# Varying a nanobody against a RelE/ParE family toxin

A lone tyrosine, set on a strand, is the only aromatic residue in a site otherwise formed largely by helices bearing acidic and aliphatic side chains. The site belongs to the target, a RelE/ParE family toxin from a type II toxin-antitoxin system of Actinomycetes, and the binder is a 122-residue nanobody. All structures here are computed, and the outcomes rest on predictions rather than measured affinities.

The target sequence, which may be one domain of the protein: MTLNVRYHPEALAELRAGVAWYEDRGAGLGDRFEGAVDEVIDTVLEWPELGAIWPGWDSIPVVRSRRVAGFPYRLVYLVQPAELVVLALAHDKRLPGYWRERAGA

The starting nanobody: QVQLVESGGGVVQPGRSLRLSCAASGFTISLKSVGWYRQAPGKQRELVASIRVRFGRINYADSVKGRFTISRDNSKNTMYLQMNSLKPEDTAVYYCATFTWKSSSGTHYYHWGQGTQVTVSS

In silico complex, binder last:
């Protein structure tokens, strides 16, 4: 089954903000950040269970996270029958679980 | 099999325009990060313009901002580079490519076209 990627609007805003922030810090660094996010999404599309289950998450669907390699971010996602839903690009310094309401139907 | 074929290069006078085309086969161009790169004699290959897969975010080298426009036509599986107000320093072989970041090596992995020569001279 091929999953489509869907971003929660706030997750998309976080991606956009991160790309802009890194590019302002150094030419090409925003490209590396965006590339690293693309890489983790491609990985979890192939193996959706690779992300660790969010600590203490007991609800269905299961929320997972996976580190964005080389950056202090995690991809927070869940899997539905036809799509992979990106709930957050969570910076390590944000309050753990701040995105929890995004997982609500 | 992934293939990229450039066309539209040539010899033009300064101030003129050229439009480069990159026909893609073996993949869907809208599903990959894609770009135009150039290499002048004695220099390293450099990014000219790119379109990222997630947002479709477009990036330009400072030296071409305002003069060059990257675009794509998904129905033709083709990417374009419109080059206006050409200068002698734009002389180079132009390549289209797909690119993917590989964090394991800390580099981008590319599939390259064969290149098309652009020469801007009086």
């Amino acid at each position: 089954m091929t999953l489509n990627v869907r971003y929660h609007p706030e997750a998309l805003a976080e991606l956009r903000a991160g790309v802009a922030w890194y590019e302002d810090r150094g030419a090409g660094l925003g490209d590396r950040f965006e590339g690293a996010v693309d890489e983790v999404i491609d990985t979890v599309l192939e193996w959706p269970e690779l992300g660790a289950i969010w600590p203490g998450w007991d609800s269905i669907p299961v929320v997972r996270s996976r580190r964005v390699a080389g950056f202090p971010y995690r991809l927070v996602y869940l899997v539905q029958p036809a799509e992979l839903v990106v709930l957050a690009l969570a910076h390590d310094k944000r309050l753990p679980g701040y995105w929890r309401e995004r997982a609500g139907a | 099999q992934v293939q990229l074929v450039e066309s539209g290069g040539g010899v033009v006078q300064p101030g003129r325009s050229l439009r480069l085309s990159c026909a893609a086969s073996g993949f869907t161009i809208s599903l990959k990060s894609v770009g135009w790169y150039r290499q002048a004699p004695g220099k390293q290959r450099e990014l000219v313009a790119s379109i990222r897969v997630r947002f479709g975010r477009i990036n330009y080298a400072d030296s071409v901002k305002g003069r060059f426009t990257i675009s794509r036509d998904n129905s033709k599986n083709t990417m374009y580079l419109q080059m206006n107000s050409l200068k002698p320093e734009d002389t180079a072989v132009y390549y289209c490519a797909t690119f993917t970041w590989k964090s394991s090596s800390g580099t981008h992995y590319y599939h390259w076209g064969q290149g098309t020569q652009v020469t801007v001279s009086s």

Numbering runs sequentially along each chain, without an antibody scheme. In the starting model, the binder's CDR2 loop pairs Arg52, Arg54 and Arg57 with target carboxylates and rests Phe55 against the target's Leu12, Leu15 and Arg16. CDR3 contributes Trp101 and Ser103. Each variant is made from, and compared with, the best design so far, called the reference.

## CDR2 and CDR3 along the acidic helix

What happens when Arg57→Ile in CDR2 is combined with Trp101→Arg in CDR3?

Predicted binding is reduced. In the reference, Arg57 forms salt bridges with the target's Asp31 and Glu34, while Trp101 lies over its Arg32, Gly35 and Ala36. The variant cannot be placed reliably, so its contacts are unknown, and the pair alone does not show which mutation is responsible.

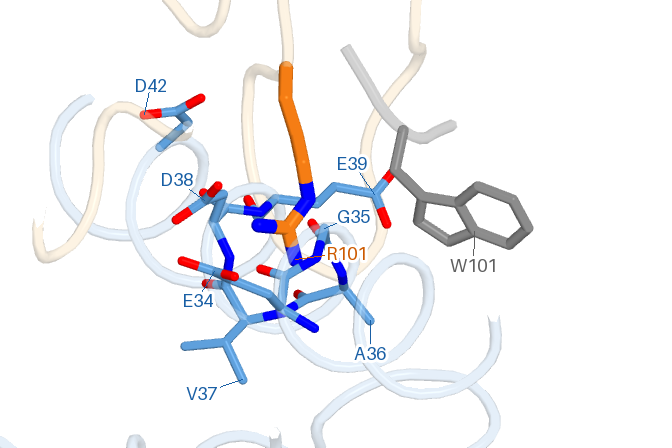
Trp101→Arg laid onto the reference pose near Gly35, Ala36 and Glu39, with the old side chain gray, the new one orange and the target's residues blue. These views use one predicted model apiece and draw its polar contacts as dashes; only those that persist from model to model count as bonds in the text.

How does Arg57→Val fare alone?

By the model, this variant is less likely to bind. No dependable pose emerges, but valine is short and uncharged and cannot reproduce arginine's salt bridges to the target's Asp31 and Glu34. Losing that attraction is a plausible cause.

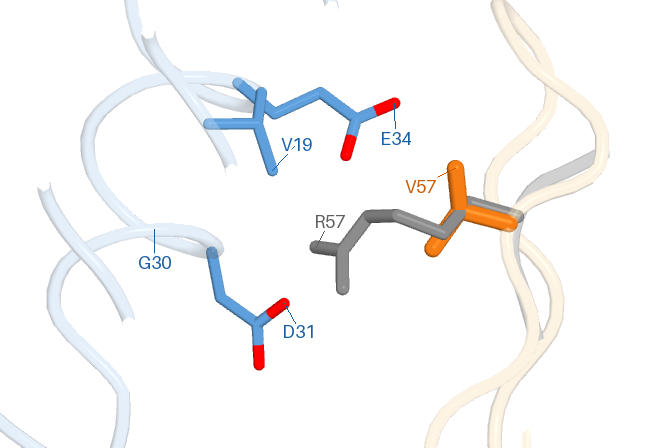
Arg57→Val laid onto the reference pose, near target residues Asp31 and Glu34.

What does Val53→Asn do in CDR2?

Predicted affinity decreases. Val53 only grazes the target's Asp38, and the variant's placement is uncertain, so the contacts offer little explanation. The branched valine may help shape the loop.

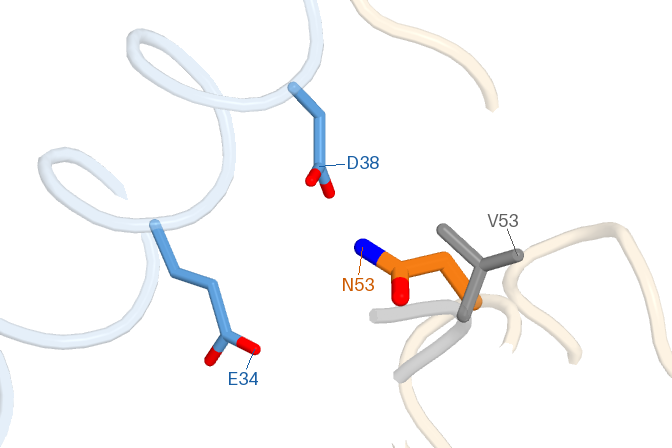
Val53→Asn laid onto the reference pose, beside the target's Glu34 and Asp38.

What about Ser103→Val in CDR3?

The mutation reduces predicted binding. Ser103 hydrogen-bonds to the target's Glu39 through both backbone and side chain. The variant has no trustworthy pose, but valine lacks a hydroxyl and probably makes a poorer neighbour for a carboxylate.

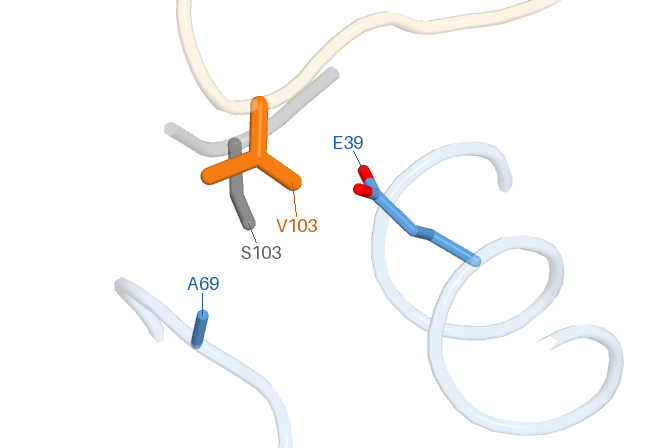
Ser103→Val with the target's Glu39 and Ala69.

## Position 54 in CDR2

What is the effect of Arg54→Leu?

The model finds the variant less likely to bind. Arg54 leans on the target's Ile41 and forms a salt bridge with Asp42. Leucine could in principle keep the nonpolar contact but offers nothing to the aspartate, and no pose is firm enough to check this.

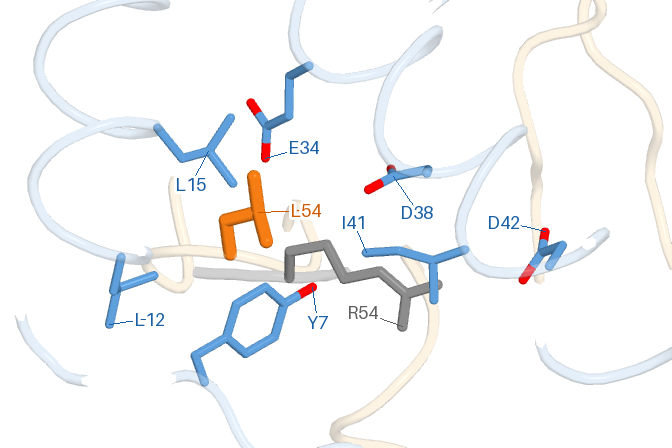
Arg54→Leu among target residues Tyr7, Asp38, Ile41 and Asp42.

And Arg54→His?

Predicted affinity increases greatly, and this variant becomes the reference. The pose shifts: His54 keeps the contact with the target's Ile41, replaces the salt bridge to Asp42 with a hydrogen bond, and fits against Tyr7, Asp38 and Asp42. Its backbone also hydrogen-bonds to Tyr7. Elsewhere, the binder's Phe55 reaches Tyr7 and its Arg57 settles against Glu34. A compact ring able to both pack and hydrogen-bond seems to suit this partly polar spot.

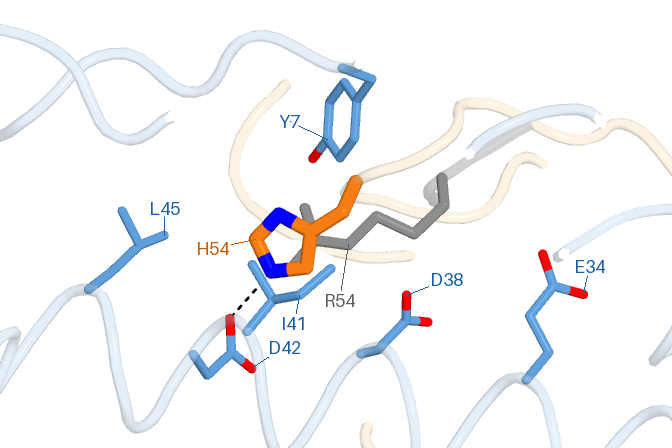
Arg54→His with the target's Tyr7, Asp38, Ile41 and Asp42.

What follows from His54→Val?

Predicted binding is sharply reduced, and the model settles on no clear pose. Valine has neither histidine's flat ring to set among the target's Tyr7, Asp38 and Ile41 nor a polar group for Asp42. Together with the leucine variant, this suggests that hydrophobicity alone is insufficient here.

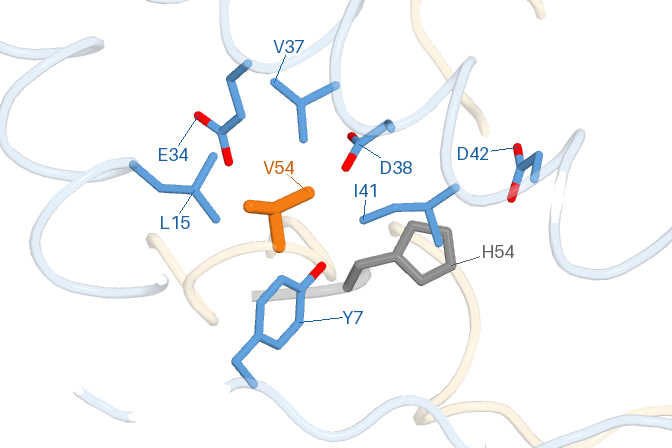
His54→Val near target residues Tyr7, Asp38, Ile41 and Asp42.

## CDR1 and CDR2 beside the carboxylates

How does Ser33→His in CDR1 compare?

It is far less likely to bind, by the model. Ser33 scarcely reaches the target's Asp38, whereas His33 presses against it and hydrogen-bonds to Asp42. The binder's Trp101 gains contact with Glu39, while its Val53 loses touch with Asp38. These contacts do not explain so large a drop, and they show that added contacts need not mean a better design.

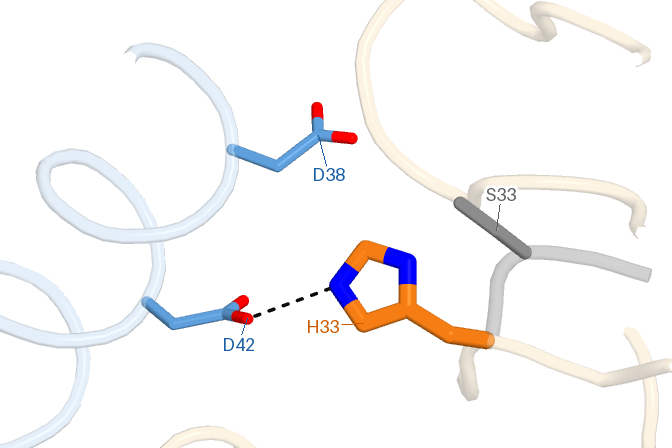
Ser33→His beside the target's Asp38 and Asp42.

What happens with Arg57→Gly in CDR2?

Predicted affinity decreases steeply. Arg57 now lies along the target's Glu34 and forms a salt bridge with it, while glycine makes no lasting contact. The binder's His54 also stops packing against Asp42, so the cost may combine a lost charge pair with a looser loop.

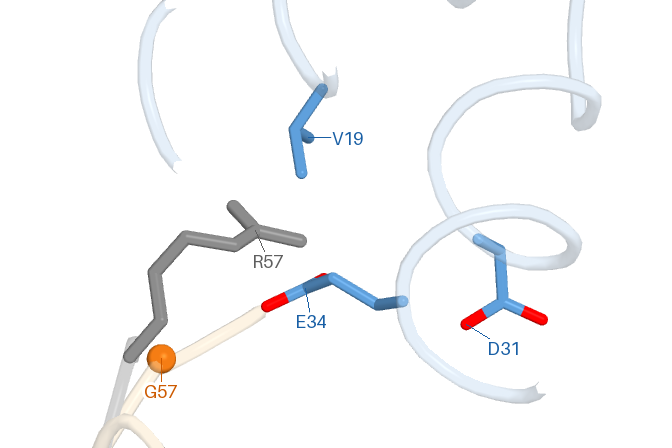
Arg57→Gly with target residues Val19, Asp31 and Glu34.

## The CDR3 loop

What do Trp101→Tyr and Thr107→Ser do together?

Predicted binding is improved, and both mutations pass into the reference. Tyr101 covers the target's Arg32, Gly35 and Ala36 just as tryptophan does, at a spot where small residues leave room for a ring against the helix. Neither residue at 107 holds a steady contact, but the binder's His108 gains one with Asp31. The loop may sit more comfortably, though neither mutation can be credited separately.

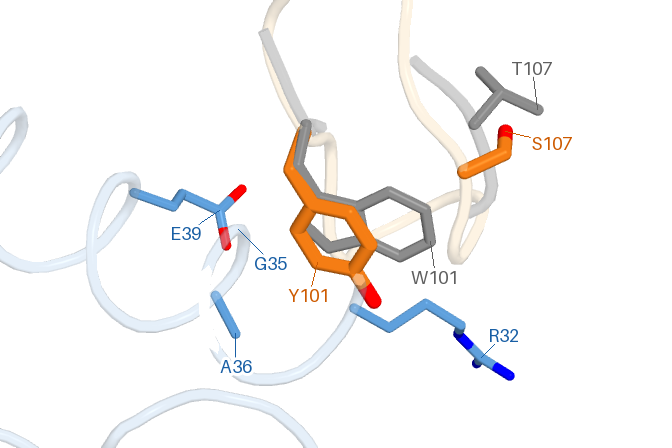
Trp101→Tyr and Thr107→Ser, with the target's Arg32, Gly35, Ala36 and Glu39.

What about Ser103→Arg with Gly106→Asp?

This pair lowers predicted affinity. Arg103 trades serine's hydrogen bonds to the target's Glu39 for a salt bridge and touches both Glu39 and Ala69. Asp106 replaces glycine's backbone hydrogen bond to the target's Arg32 with packing and another salt bridge. The new charge pairs may not repay the lost hydrogen bonds and the cost of shedding water, but each mutation's share is unknown.

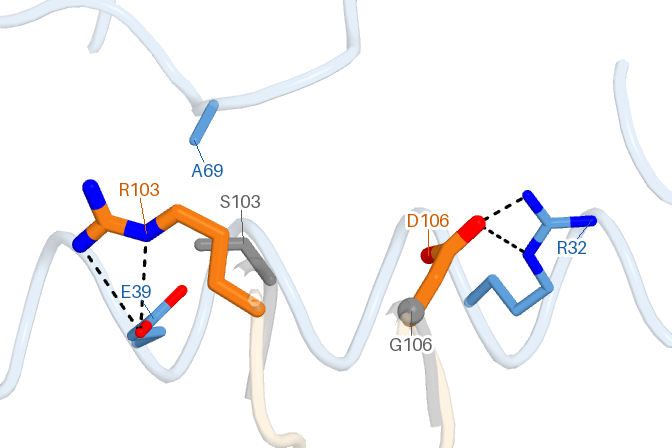
Ser103→Arg and Gly106→Asp near target residues Arg32, Glu39 and Ala69.

## Positions 52 and 55 and their neighbours

How does Arg52→His in CDR2 fare?

The model rates it less likely to bind. In the reference, Arg52 forms salt bridges with the target's Asp31 and Asp38, hydrogen-bonds to the Asp31 backbone and rests on Glu34. Histidine keeps only the Glu34 contact, probably because it is shorter and mostly neutral.

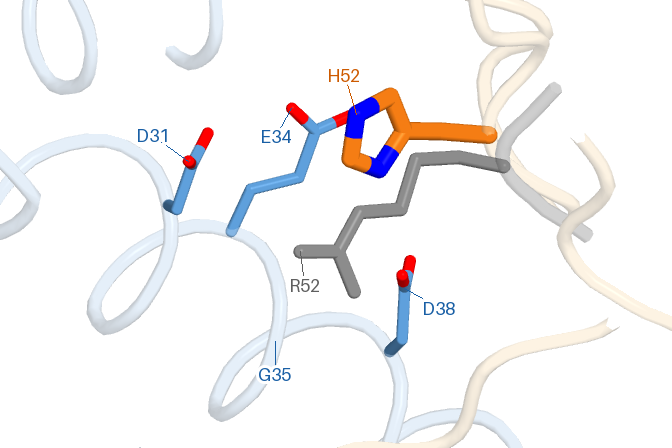
Arg52→His with the target's Asp31, Glu34, Gly35 and Asp38.

What does Phe55→His do in the same loop?

Predicted binding is reduced. Phe55 sits among the target's Tyr7, Leu12, Leu15, Ile41 and Leu89. Histidine loses Ile41 and Leu89 but adds a hydrogen bond to Glu34. The binder's His54 gains contact with Val5, while its Arg57 no longer packs against Glu34. The new hydrogen bond apparently does not offset the other changes.

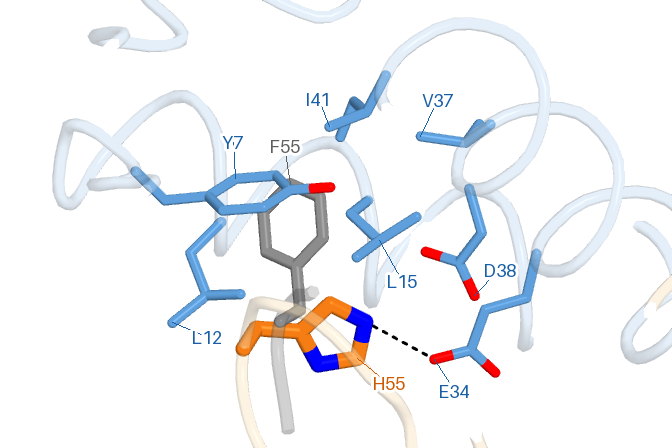
Phe55→His among target residues Tyr7, Leu12, Leu15 and Glu34.

What comes of pairing Ser33→Gly with Arg52→Lys?

Predicted affinity decreases greatly. Lys52 retains the salt bridge to the target's Asp31 and the contact with Glu34, but loses the Asp38 bridge and the bond to the Asp31 backbone. Gly33 gives up serine's faint contact with Asp38. The binder's Phe55 also parts from Leu89, and its His108 from Asp31. Lysine's amine may be unable to span what arginine's broad tip does, though the glycine could contribute too.

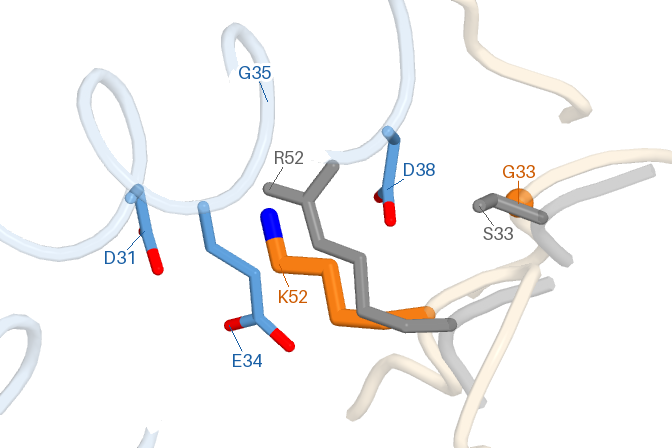
Arg52→Lys and Ser33→Gly beside the target's Asp31, Glu34 and Asp38.

And Ser33→Lys with Phe55→Trp?

By the model, this variant is much less likely to bind, and its pose is unresolved. Both mutations add bulk, one beside the target's Asp38 and the other where phenylalanine meets Tyr7 and the leucines. Crowding is possible at either place.

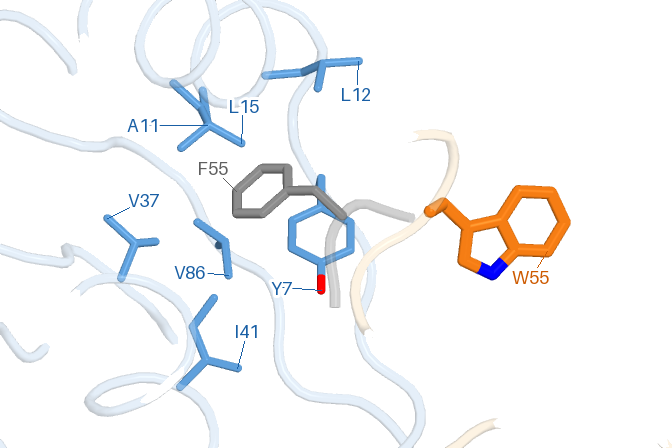
Phe55→Trp laid onto the reference pose, near target residues Tyr7, Leu12, Leu15 and Ile41.

What is the effect of Phe55→Ile?

It reduces predicted binding. Although hydrophobic, isoleucine keeps only the target's Tyr7, losing Leu12, Leu15, Ile41 and Leu89. The binder's His54 picks up a contact with Val5.

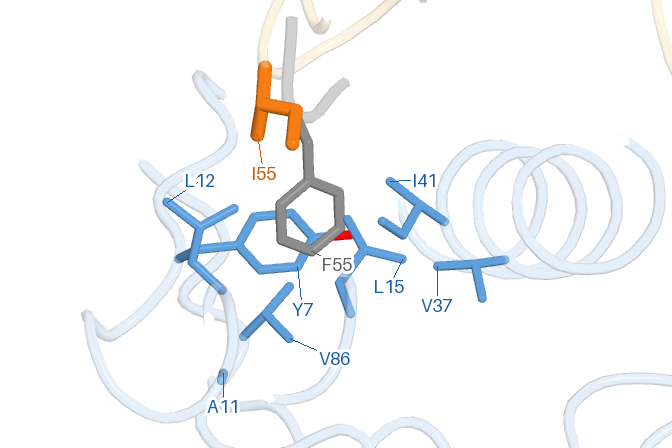
Phe55→Ile with the target's Tyr7, Leu12, Leu15 and Ile41.

How does Phe55→Ser compare?

Predicted affinity increases, and the variant becomes the reference. Of phenylalanine's partners on the target, serine keeps only Tyr7, and the binder's His54 again reaches Val5. Isoleucine shows the same changes with the opposite outcome, so the contacts do not explain the gain. A small side chain may let the loop settle with less strain.

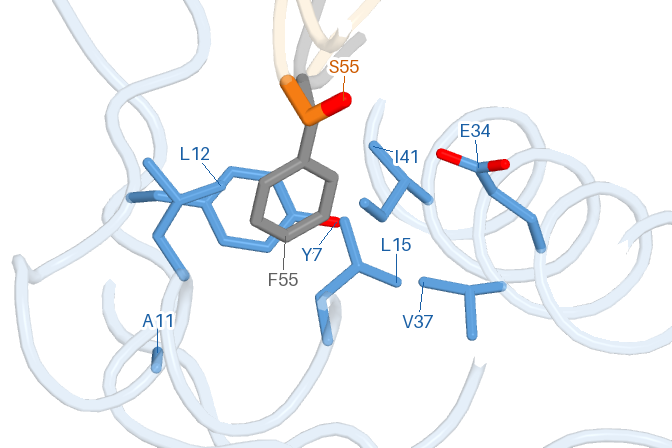
Phe55→Ser with the target's Tyr7, Leu12, Leu15 and Ile41.

What happens with Arg52→Asp and Arg57→Tyr together?

Predicted binding is greatly reduced, and the nanobody cannot be positioned with confidence. Between them, the reference's arginines form salt bridges with the target's Asp31, Glu34 and Asp38. The pair removes both positive charges and adds a negative one, which probably turns attraction into repulsion at this acidic patch.

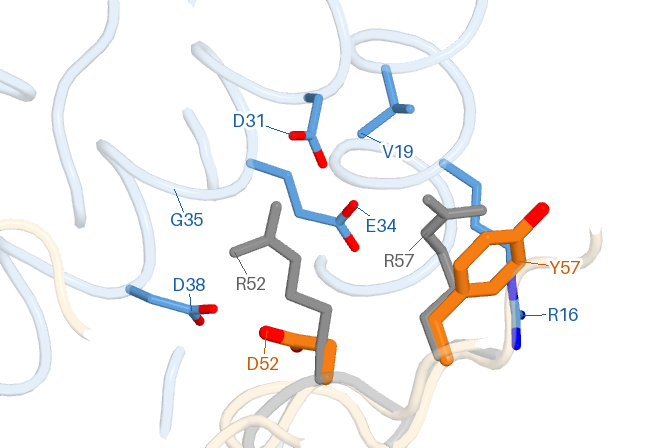
Arg52→Asp and Arg57→Tyr laid onto the reference pose, near target residues Asp31, Glu34 and Asp38.

What does Ser33→Arg do in CDR1?

The model finds it far less likely to bind. Arg33 exchanges serine's light touch on the target's Asp38 for a salt bridge with Asp31. The binder's Arg57 gains contact with Leu15, but its His108 loses Asp31. As with histidine here, a larger side chain may disturb neighbouring loops by more than its own contact is worth.

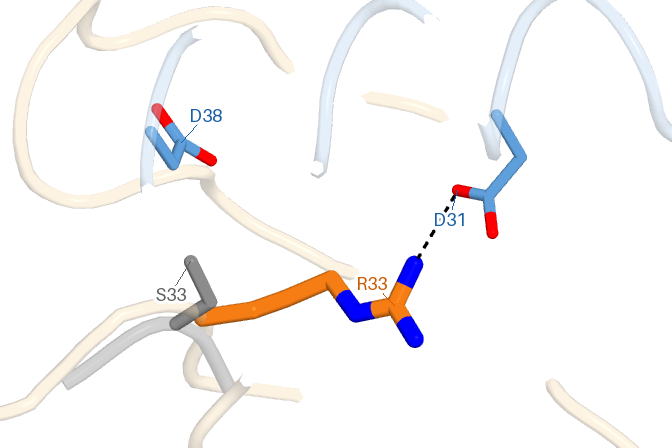
Ser33→Arg beside the target's Asp31 and Asp38.

## The interface as a whole

The best design in the series carries Arg54→His, Phe55→Ser, Trp101→Tyr and Thr107→Ser. Its predicted binding is greatly improved over the start, and its interface is modelled with confidence.

Its sequence: QVQLVESGGGVVQPGRSLRLSCAASGFTISLKSVGWYRQAPGKQRELVASIRVHSGRINYADSVKGRFTISRDNSKNTMYLQMNSLKPEDTAVYYCATFTYKSSSGSHYYHWGQGTQVTVSS

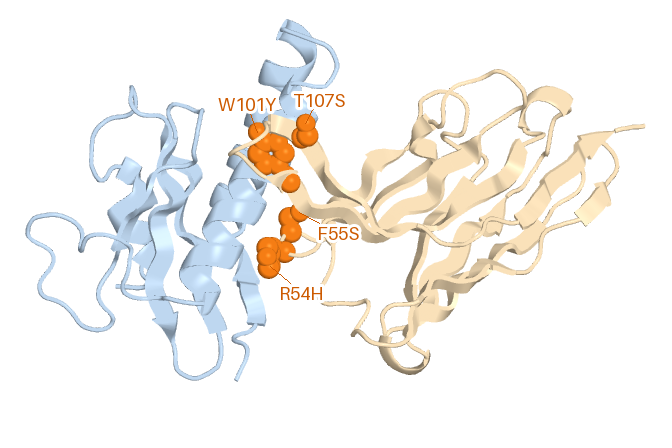
The whole complex, with the target pale blue, the binder pale orange and the side chains that differ from the start as orange spheres.

The predictions favor arginines facing the target's acidic helix. The binder's Arg52 bridges Asp31, Glu34 and Asp38, and its Arg57 pairs with Glu34. Every variant that replaces either ranks lower. At 54 they favor histidine, which fits against the target's Val5, Asp38 and Ile41 and hydrogen-bonds to Asp42, over arginine or an aliphatic residue. At 55, serine touching the target's Tyr7 ranks above every larger residue tried, so filling the nearby hydrophobic patch appears unnecessary.

In CDR3, the favored arrangement has an aromatic ring at 101 over the target's Arg32, Gly35 and Ala36, with tyrosine preferred when accompanied by Ser107. The binder's Ser103 hydrogen-bonds to Glu39, and its His108 to Asp31. The predictions also favor keeping the binder's Val53 and Ser33, however little they touch the target. They weigh against bulky residues at 33, against removing positive charge at 52 or 57, and against jointly trading the hydrogen bonds of Ser103 and Gly106 for salt bridges.